Biochemist: The target is a CheW domain protein from Nitrosococcus.

Target sequence: MTKSQLSISNTTVKSCPHDDQASSKPQSGNLVPSILIPLQDQTLLLPRTAIAEVIPYRAPDPLQGAPQWLYGTLRWREQLLLLISFEALQRKPTPSLSKQTRIVVFNTVTSLSKRKFYALIIQGIPQLILARADNLSASPKPPNSPLLYCCAEINQCPVVIPNLGYLEETLQRCVTG

Starting minibinder: MVILLIKDIHKSMSKKEQKVFSKIFKDYTKKNPKKTDKQIIGHLILKIFQYGGKGPDYVLKNN

The two are predicted to dock like this:
């Protein structure tokens, strides 16, 4: 098999990340445009519709008394975003800042808050991927992991699928009381 | 199996979400009796993040 078809797919990318078209021939039904979000030691898998924007890292304004996973606020499109660490929410070490550090703005998915967006610190460039039933398989999930719906592999790449409802409940509880 | 995976996933969900995804699982396996466990698991994971990524309110209202 030549690699010319894969090279053609890569050479047509207008911006990074881009859809993986090389393996998407119609051998399966439902295709879900998705995004891989790199963290320090995990990769999140989410539908593309969960993400509003990826922006460069900017130091947030700290919030007094905030837990270690809540970095503070950022001004974005005339509103304030809460910036959080998914790793620290899981009681993992807070990631170190680097040249790879970026911020992903999420569309709020619950009705618990009037805030339509919030942000996550990430470590790298998110990548587009097409999710299908035939390129997903299960992986073992750690016990007592309420932030995770499940652990999986997509195209043999380990990913975690976050429970955004639980995440947003935790955030709301923290900032309101 | 599929049953063990579903129990593990259910522990991370509300009871209302569990109902929805249990129904999705049951309906899919009934309509697809020749599918392997691997195919069923892939479908279930796809639905979990497809619907769960839009939030619990979406999961409840659209199923």
């Amino acid at each position: 098999m030549t690699k010319s078809q894969l090279s053609i797919s890569n050479t047509t990318v207008k911006s990074c990340p881009h859809d993986d078209q090389a393996s998407s021939k119609p051998q399966s039904g439902n295709l879900v445009p998705s995004i891989l979000i790199p963290l320090q030691d995990q990769t999140l898998l989410l539908p593309r519709t969960a993400i509003a924007e990826v922006i460069p890292y900017r130091a947030p304004d700290p919030l007094q008394g905030a837990p270690q996973w809540l970095y503070g606020t950022l001004r974005w499109r005339e509103q304030l975003l809460l910036l959080i660490s998914f790793e620290a929410l899981q009681r993992k070490p807070t990631p170190s800042l680097s040249k790879q550090t970026r911020i992903v703005v999420f569309n709020t998915v619950t009705s618990l808050s009037k805030r339509k967006f919030y942000a996550l610190i990430i470590q790298g460039i998110p990548q587009l991927i097409l999710a299908r039933a035939d390129n997903l398989s299960a992986s073992p999930k750690p016990p007592n992991s309420p932030l995770l719906y499940c652990c999986a592999e997509i195209n043999q790449c380990p990913v975690v699928i976050p429970n955004l409802g639980y995440l947003e409940e935790t955030l709301q509880r923290c900032v309101t009381g | 199996m599929v049953i063990l995976l579903i129990k593990d996933i259910h522990k991370s969900m509300s009871k209302k979400e569990q109902k929805v995804f249990s129904k999705i699982f049951k309906d899919y396996t009934k309509k697809n009796p020749k599918k392997t466990d691997k195919q069923i698991i892939g479908h279930l994971i796809l639905k979990i993040f497809q619907y769960g990524g839009k939030g619990p309110d979406y999961v409840l209202k659209n199923n």

Structural biologist: All the structures and outcomes here come from computational prediction, and none from an assay.

Biochemist: What does tyrosine in place of the binder's Glu17 do?

Structural biologist: Predicted binding is weaker than for the starting design. Glu17, in helix 2, lies against the target's Tyr149 and hydrogen-bonds to it, whereas tyrosine finds no steady partner. Hydrogen bonds elsewhere, to the target's Asn30 and Ser111, also disappear.

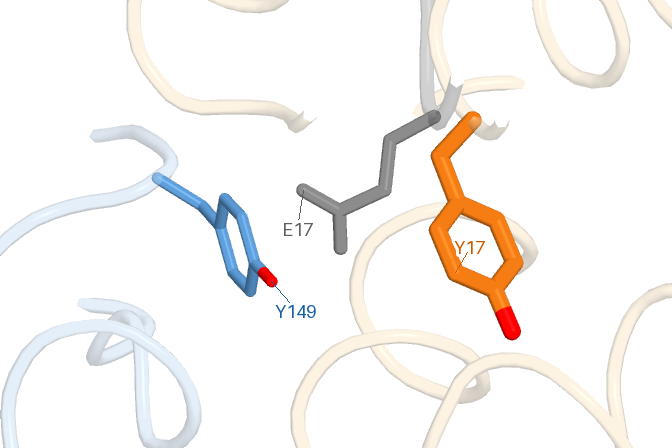
Tyrosine (orange) in place of Glu17 (gray), with the target's Tyr149 (blue). The close-ups each come from a single predicted structure, whose polar contacts are dashed; a bond that most other predictions lack is treated as absent in the text.

Biochemist: And isoleucine in place of Gly52, in helix 3?

Structural biologist: That is predicted to improve binding, and it becomes the running best. Glycine only grazes the target's Tyr149, while isoleucine rests against the target's Leu46, Pro47 and Tyr149. Covering this nonpolar patch probably outweighs the losses elsewhere, including the hydrogen bond to the target's Asn30.

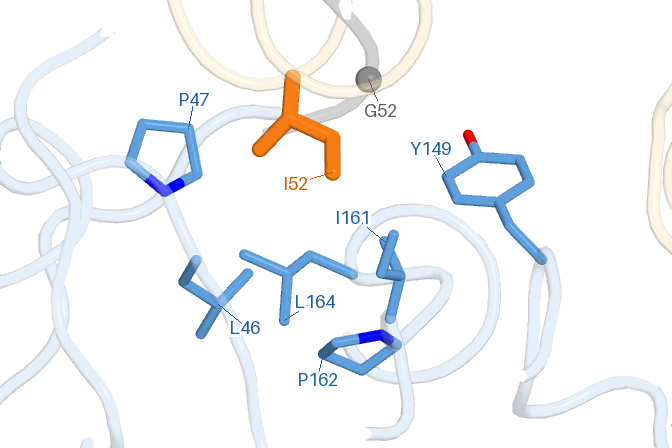
Isoleucine in place of Gly52, with the target's Leu46, Pro47 and Tyr149.

Biochemist: What about lysine in place of Asp8, in helix 1, with phenylalanine in place of Ile52?

Structural biologist: This variant is predicted to bind more weakly. Lysine loses Asp8's hydrogen bonds to the target's Lys141, and phenylalanine leaves isoleucine's patch for the target's Val109 as the binder shifts position. Charge repulsion or the ring's bulk could be responsible, but their effects can't be separated.

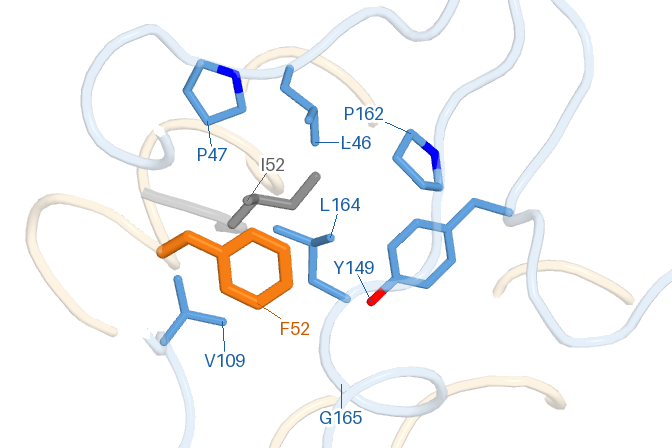
Phenylalanine in place of Ile52, with the target's Leu46, Pro47, Val109 and Tyr149.

Biochemist: How about aspartate in place of Glu17, plus alanine in place of Ile41?

Structural biologist: Together they are predicted to impair binding. Aspartate keeps the charge but loses the hydrogen bond to the target's Tyr149. In helix 3, alanine scarcely reaches the target's Ala138, where Ile41 rests. Either shortening could explain the result.

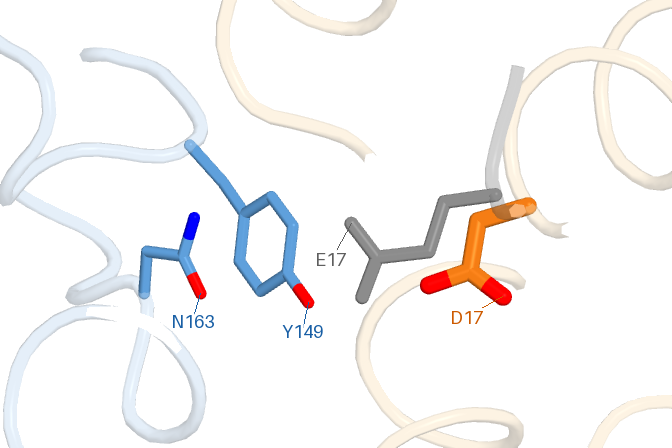
Aspartate in place of Glu17, with the target's Tyr149 and Asn163.

Biochemist: And glycine in place of Ser12, in helix 1?

Structural biologist: Predicted binding is weaker. Serine hydrogen-bonds to the target's Lys141 and the backbone of its Ser145 and Leu148; glycine keeps only the bond from its own backbone to the target's Asn163. The binder's Glu17 also loses its hydrogen bond, and Ile52 its contact with the target's Leu46, so the cost may be indirect.

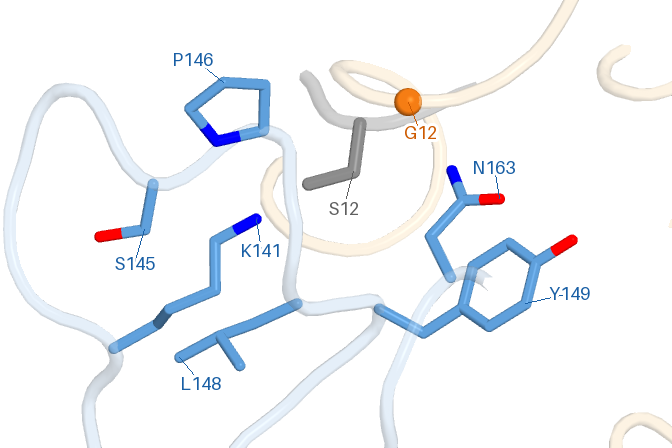
Glycine in place of Ser12, with the target's Lys141, Ser145, Leu148 and Asn163.

Biochemist: What happens with aspartate in place of the binder's Leu46?

Structural biologist: Predicted binding is far weaker. This helix 3 leucine sits among the target's Asn30, Val32, Ala131, Arg132 and Leu136, while aspartate merely brushes Val32. A short, charged group that prefers water is probably ill suited to covering so much nonpolar surface.

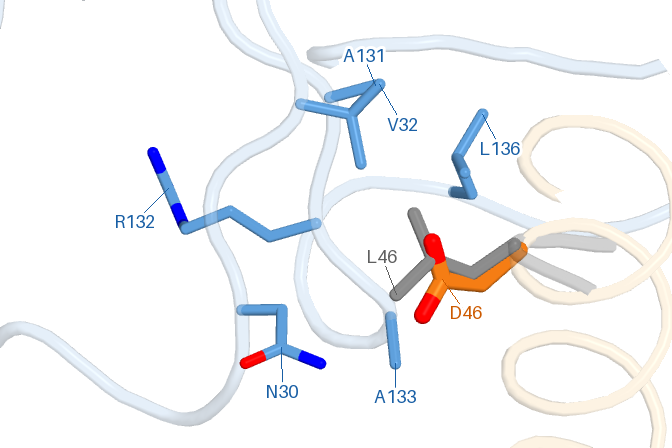
Aspartate in place of the binder's Leu46, with the target's Val32, Ala131 and Leu136.

Biochemist: And leucine in place of Gly42, on the same helix?

Structural biologist: It is predicted to impair binding. Leucine makes fuller contact with the target's Leu136 than glycine does, but the binder's Ile45 leaves the target's Ser137, and Asp8 loosens its hold on the target's Lys141. The added bulk may disturb the fit.

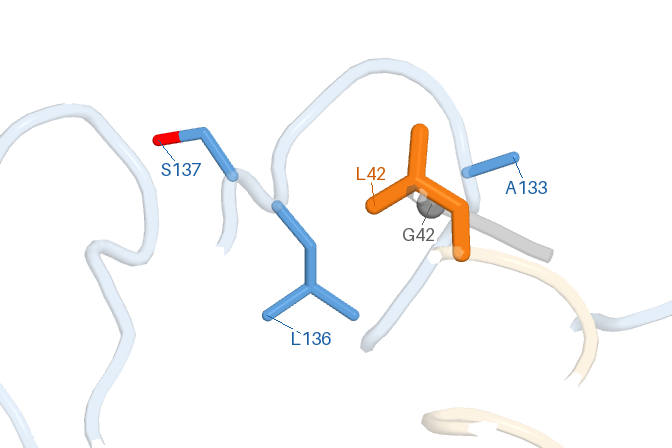
Leucine in place of Gly42, with the target's Ala133, Leu136 and Ser137.

Biochemist: What about glutamate in place of Asp8?

Structural biologist: Predicted binding is about the same, so Asp8 stays. Glutamate keeps the hydrogen bond from its own backbone to the target's Lys141 but loses aspartate's other contacts there. That bond and the negative charge may be enough.

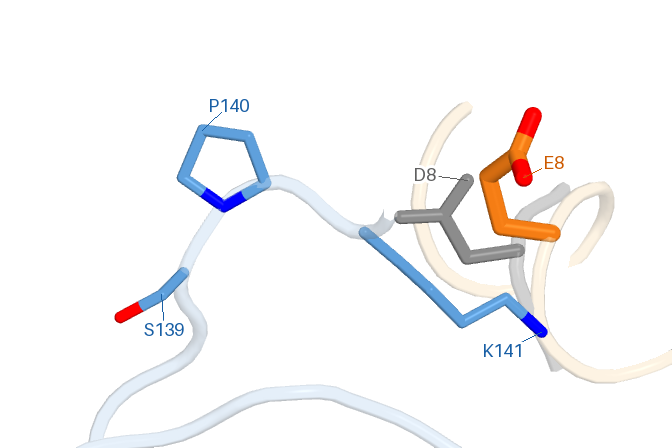
Glutamate in place of Asp8, with the target's Ser139, Pro140 and Lys141.

Biochemist: How about phenylalanine in place of Leu5, with alanine in place of Ile9?

Structural biologist: This variant is predicted to bind more tightly, and both helix 1 changes enter the running best. Phenylalanine meets the target's Ala138 and Cys150, as leucine does, and position 9 stays in marginal contact. The binder's Ile45 and Leu46 now reach the target's Cys150 and Ala133, respectively. The helices may settle more snugly, though neither change can take the credit alone.

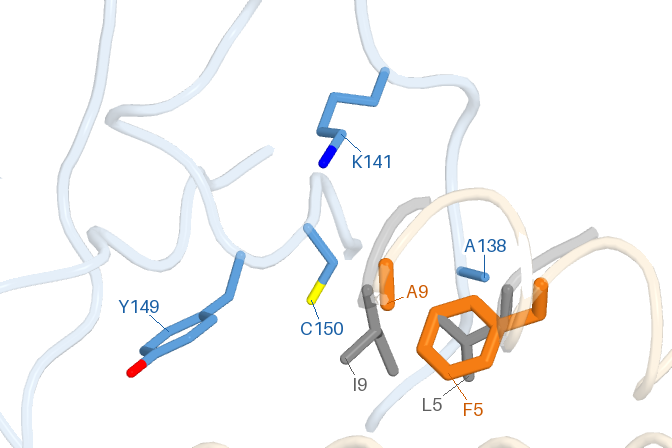
Phenylalanine in place of Leu5 and alanine in place of Ile9, with the target's Ala138, Lys141, Tyr149 and Cys150.

Biochemist: And glutamate in place of His43, in helix 3?

Structural biologist: Predicted binding is weaker. Glutamate lies against the target's Ala133, which histidine only skims, and the binder's Pro56 gains contacts too. These gains don't explain the result.

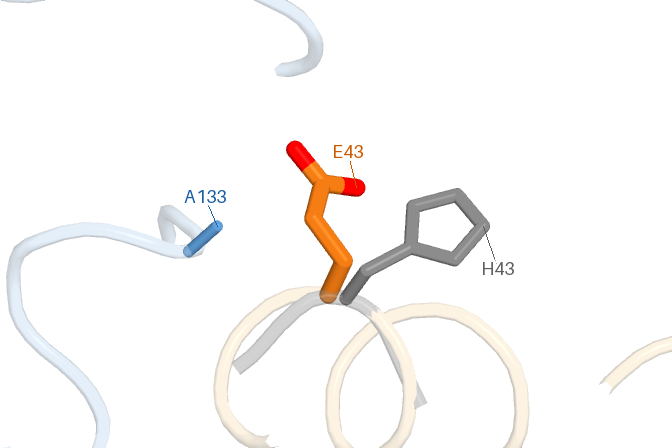
Glutamate in place of His43, with the target's Ala133.

Biochemist: What does leucine in place of Phe49 do?

Structural biologist: Predicted binding is stronger, making this the running best. From helix 3, leucine keeps the ring's contacts with the target's Leu45, Leu46 and Ile161 and gives up Val32, Ser34, Pro47 and Ala131. A smaller, aliphatic side chain may fit this hydrophobic site with less strain.

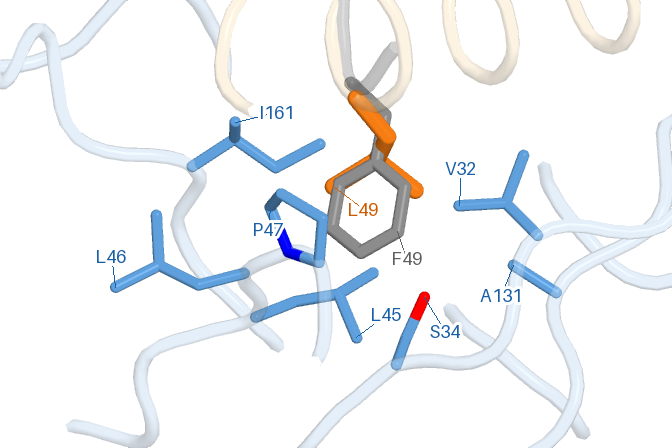
Leucine in place of Phe49, with the target's Leu45, Leu46 and Ile161.

Biochemist: And histidine in place of the binder's Ile45?

Structural biologist: That is predicted to impair binding. Isoleucine, in helix 3, spans the target's strand residues Leu136, Ser137, Ala138, Cys150 and Ala152. Histidine retains only Leu136 and Ala138, probably because a flat, polar ring matches this largely nonpolar surface less well.

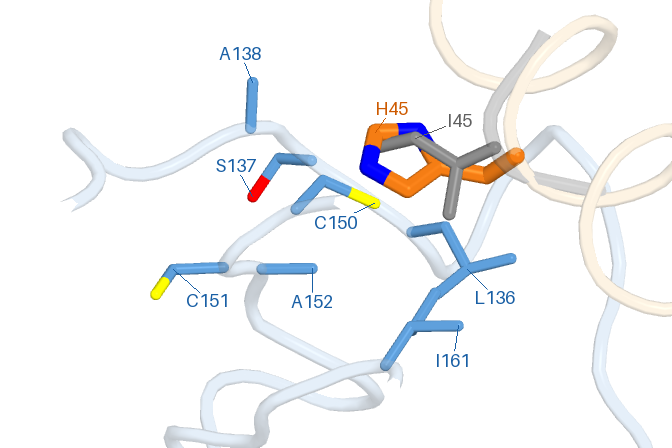
Histidine in place of Ile45, with the target's Leu136, Ala138, Cys150 and Ala152.

Biochemist: What about tyrosine in place of Leu49?

Structural biologist: The variant is predicted to bind more weakly. Tyrosine recovers phenylalanine's broad contacts and adds hydrogen bonds to the target's Ser34 and the backbone of its Leu46. However, the binder's own Leu46 parts from the target's Asn30 and Val32, suggesting that the ring crowds its neighbor.

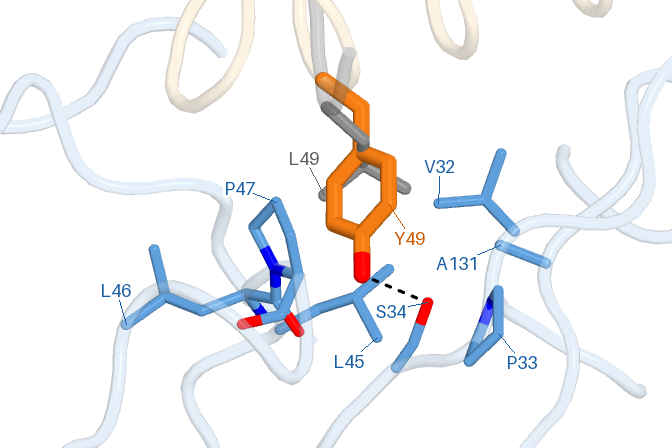
Tyrosine in place of Leu49, with the target's Val32, Ser34 and Leu46.

Biochemist: And methionine in place of Phe5?

Structural biologist: Predicted binding is essentially unchanged, and Phe5 stays. Methionine loses the target's Cys150 and only grazes Ala138, so the ring's direct contacts appear dispensable.

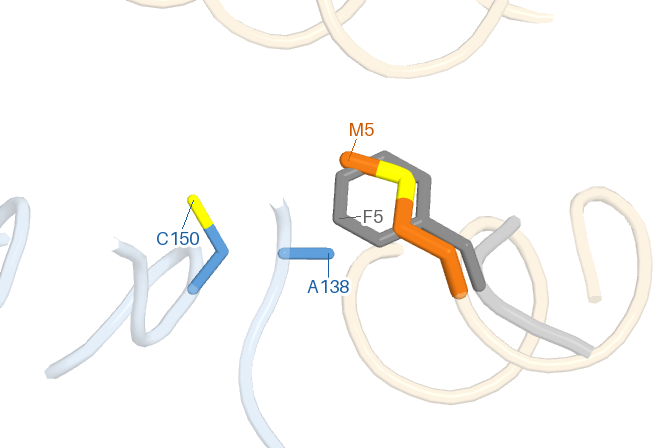
Methionine in place of Phe5, with the target's Ala138 and Cys150.

Biochemist: What does glycine in place of Ser12 do in the current running best?

Structural biologist: Here predicted binding is about level, and Ser12 is kept. Glycine again retains only its backbone bond to the target's Asn163. This time the binder's Glu17 and Ile52 hold their contacts, which may explain why the same change is tolerated.

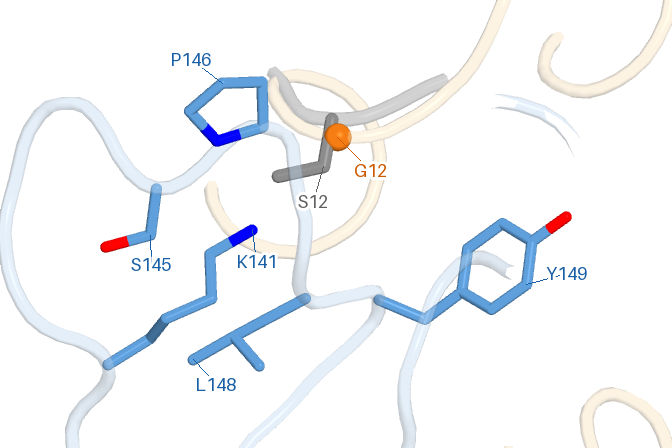
Glycine in place of Ser12, with the target's Lys141, Ser145, Pro146 and Leu148.

Biochemist: How about methionine in place of Ile45, with lysine in place of Ile52?

Structural biologist: The pair is predicted to impair binding. Methionine keeps Ile45's partners except the target's Ala152. Lysine stays against the target's Pro47 and hydrogen-bonds to its Thr49, but abandons the target's Leu46, Tyr149 and Leu164. Lost nonpolar contact at either position could be the cause.

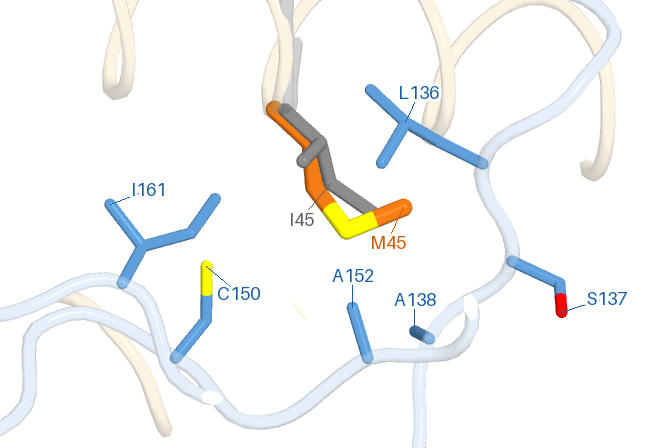
Methionine in place of Ile45, with the target's Leu136, Ala138, Cys150 and Ala152.

Biochemist: And leucine in place of Met13?

Structural biologist: Predicted binding is weaker. From the loop after helix 1, either side chain lies against the target's Tyr149. The neighboring Ser12 loses touch with the target's Pro146, but the contacts offer no clear explanation.

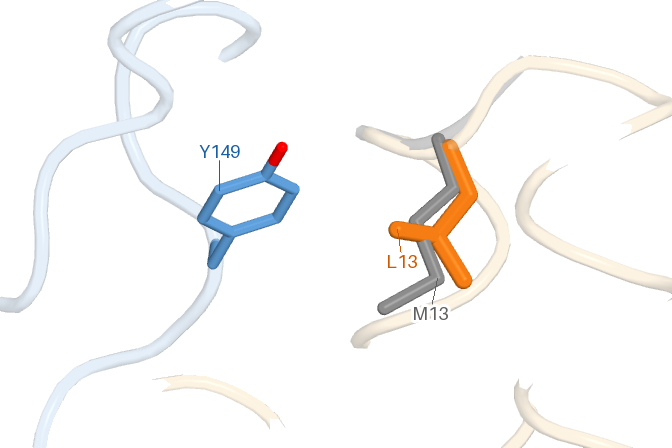
Leucine in place of Met13, with the target's Tyr149.

Biochemist: Which variant ranks highest overall?

Structural biologist: The one with phenylalanine in place of Leu5, alanine in place of Ile9, leucine in place of Phe49 and isoleucine in place of Gly52. Its predicted binding is far stronger than the starting design's, and its interface is modelled with confidence.

Its sequence: MVILFIKDAHKSMSKKEQKVFSKIFKDYTKKNPKKTDKQIIGHLILKILQYIGKGPDYVLKNN

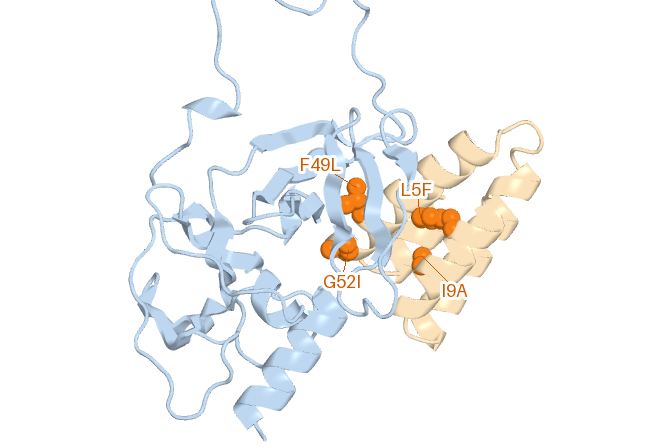
The whole complex, with the target pale blue, the binder pale orange and side chains that differ from the start as orange spheres.

Biochemist: So what does this target want from a binder?

Structural biologist: The predictions favor an aliphatic face on helix 3. The binder's Ile45 covers the target's strands around Leu136 and Cys150, and the binder's Leu46 covers the target's Val32 and Ala131. Leu49 fits against the target's Leu45, Leu46 and Ile161, and Ile52 against the target's Pro47 and Tyr149.

Around that face, they favor Met13 and Glu17 beside the target's Tyr149, and an acidic residue at position 8 beside its Lys141. With Ala9 present, position 5 accepts phenylalanine or methionine, while the value of Ser12 depends on the rest of the binder.

They argue most strongly against aspartate at binder position 46, and also against histidine at 45, phenylalanine or tyrosine at 49, leucine at 42 and glutamate at 43. A well-fitting nonpolar side chain appears to do more for predicted binding than extra contacts alone.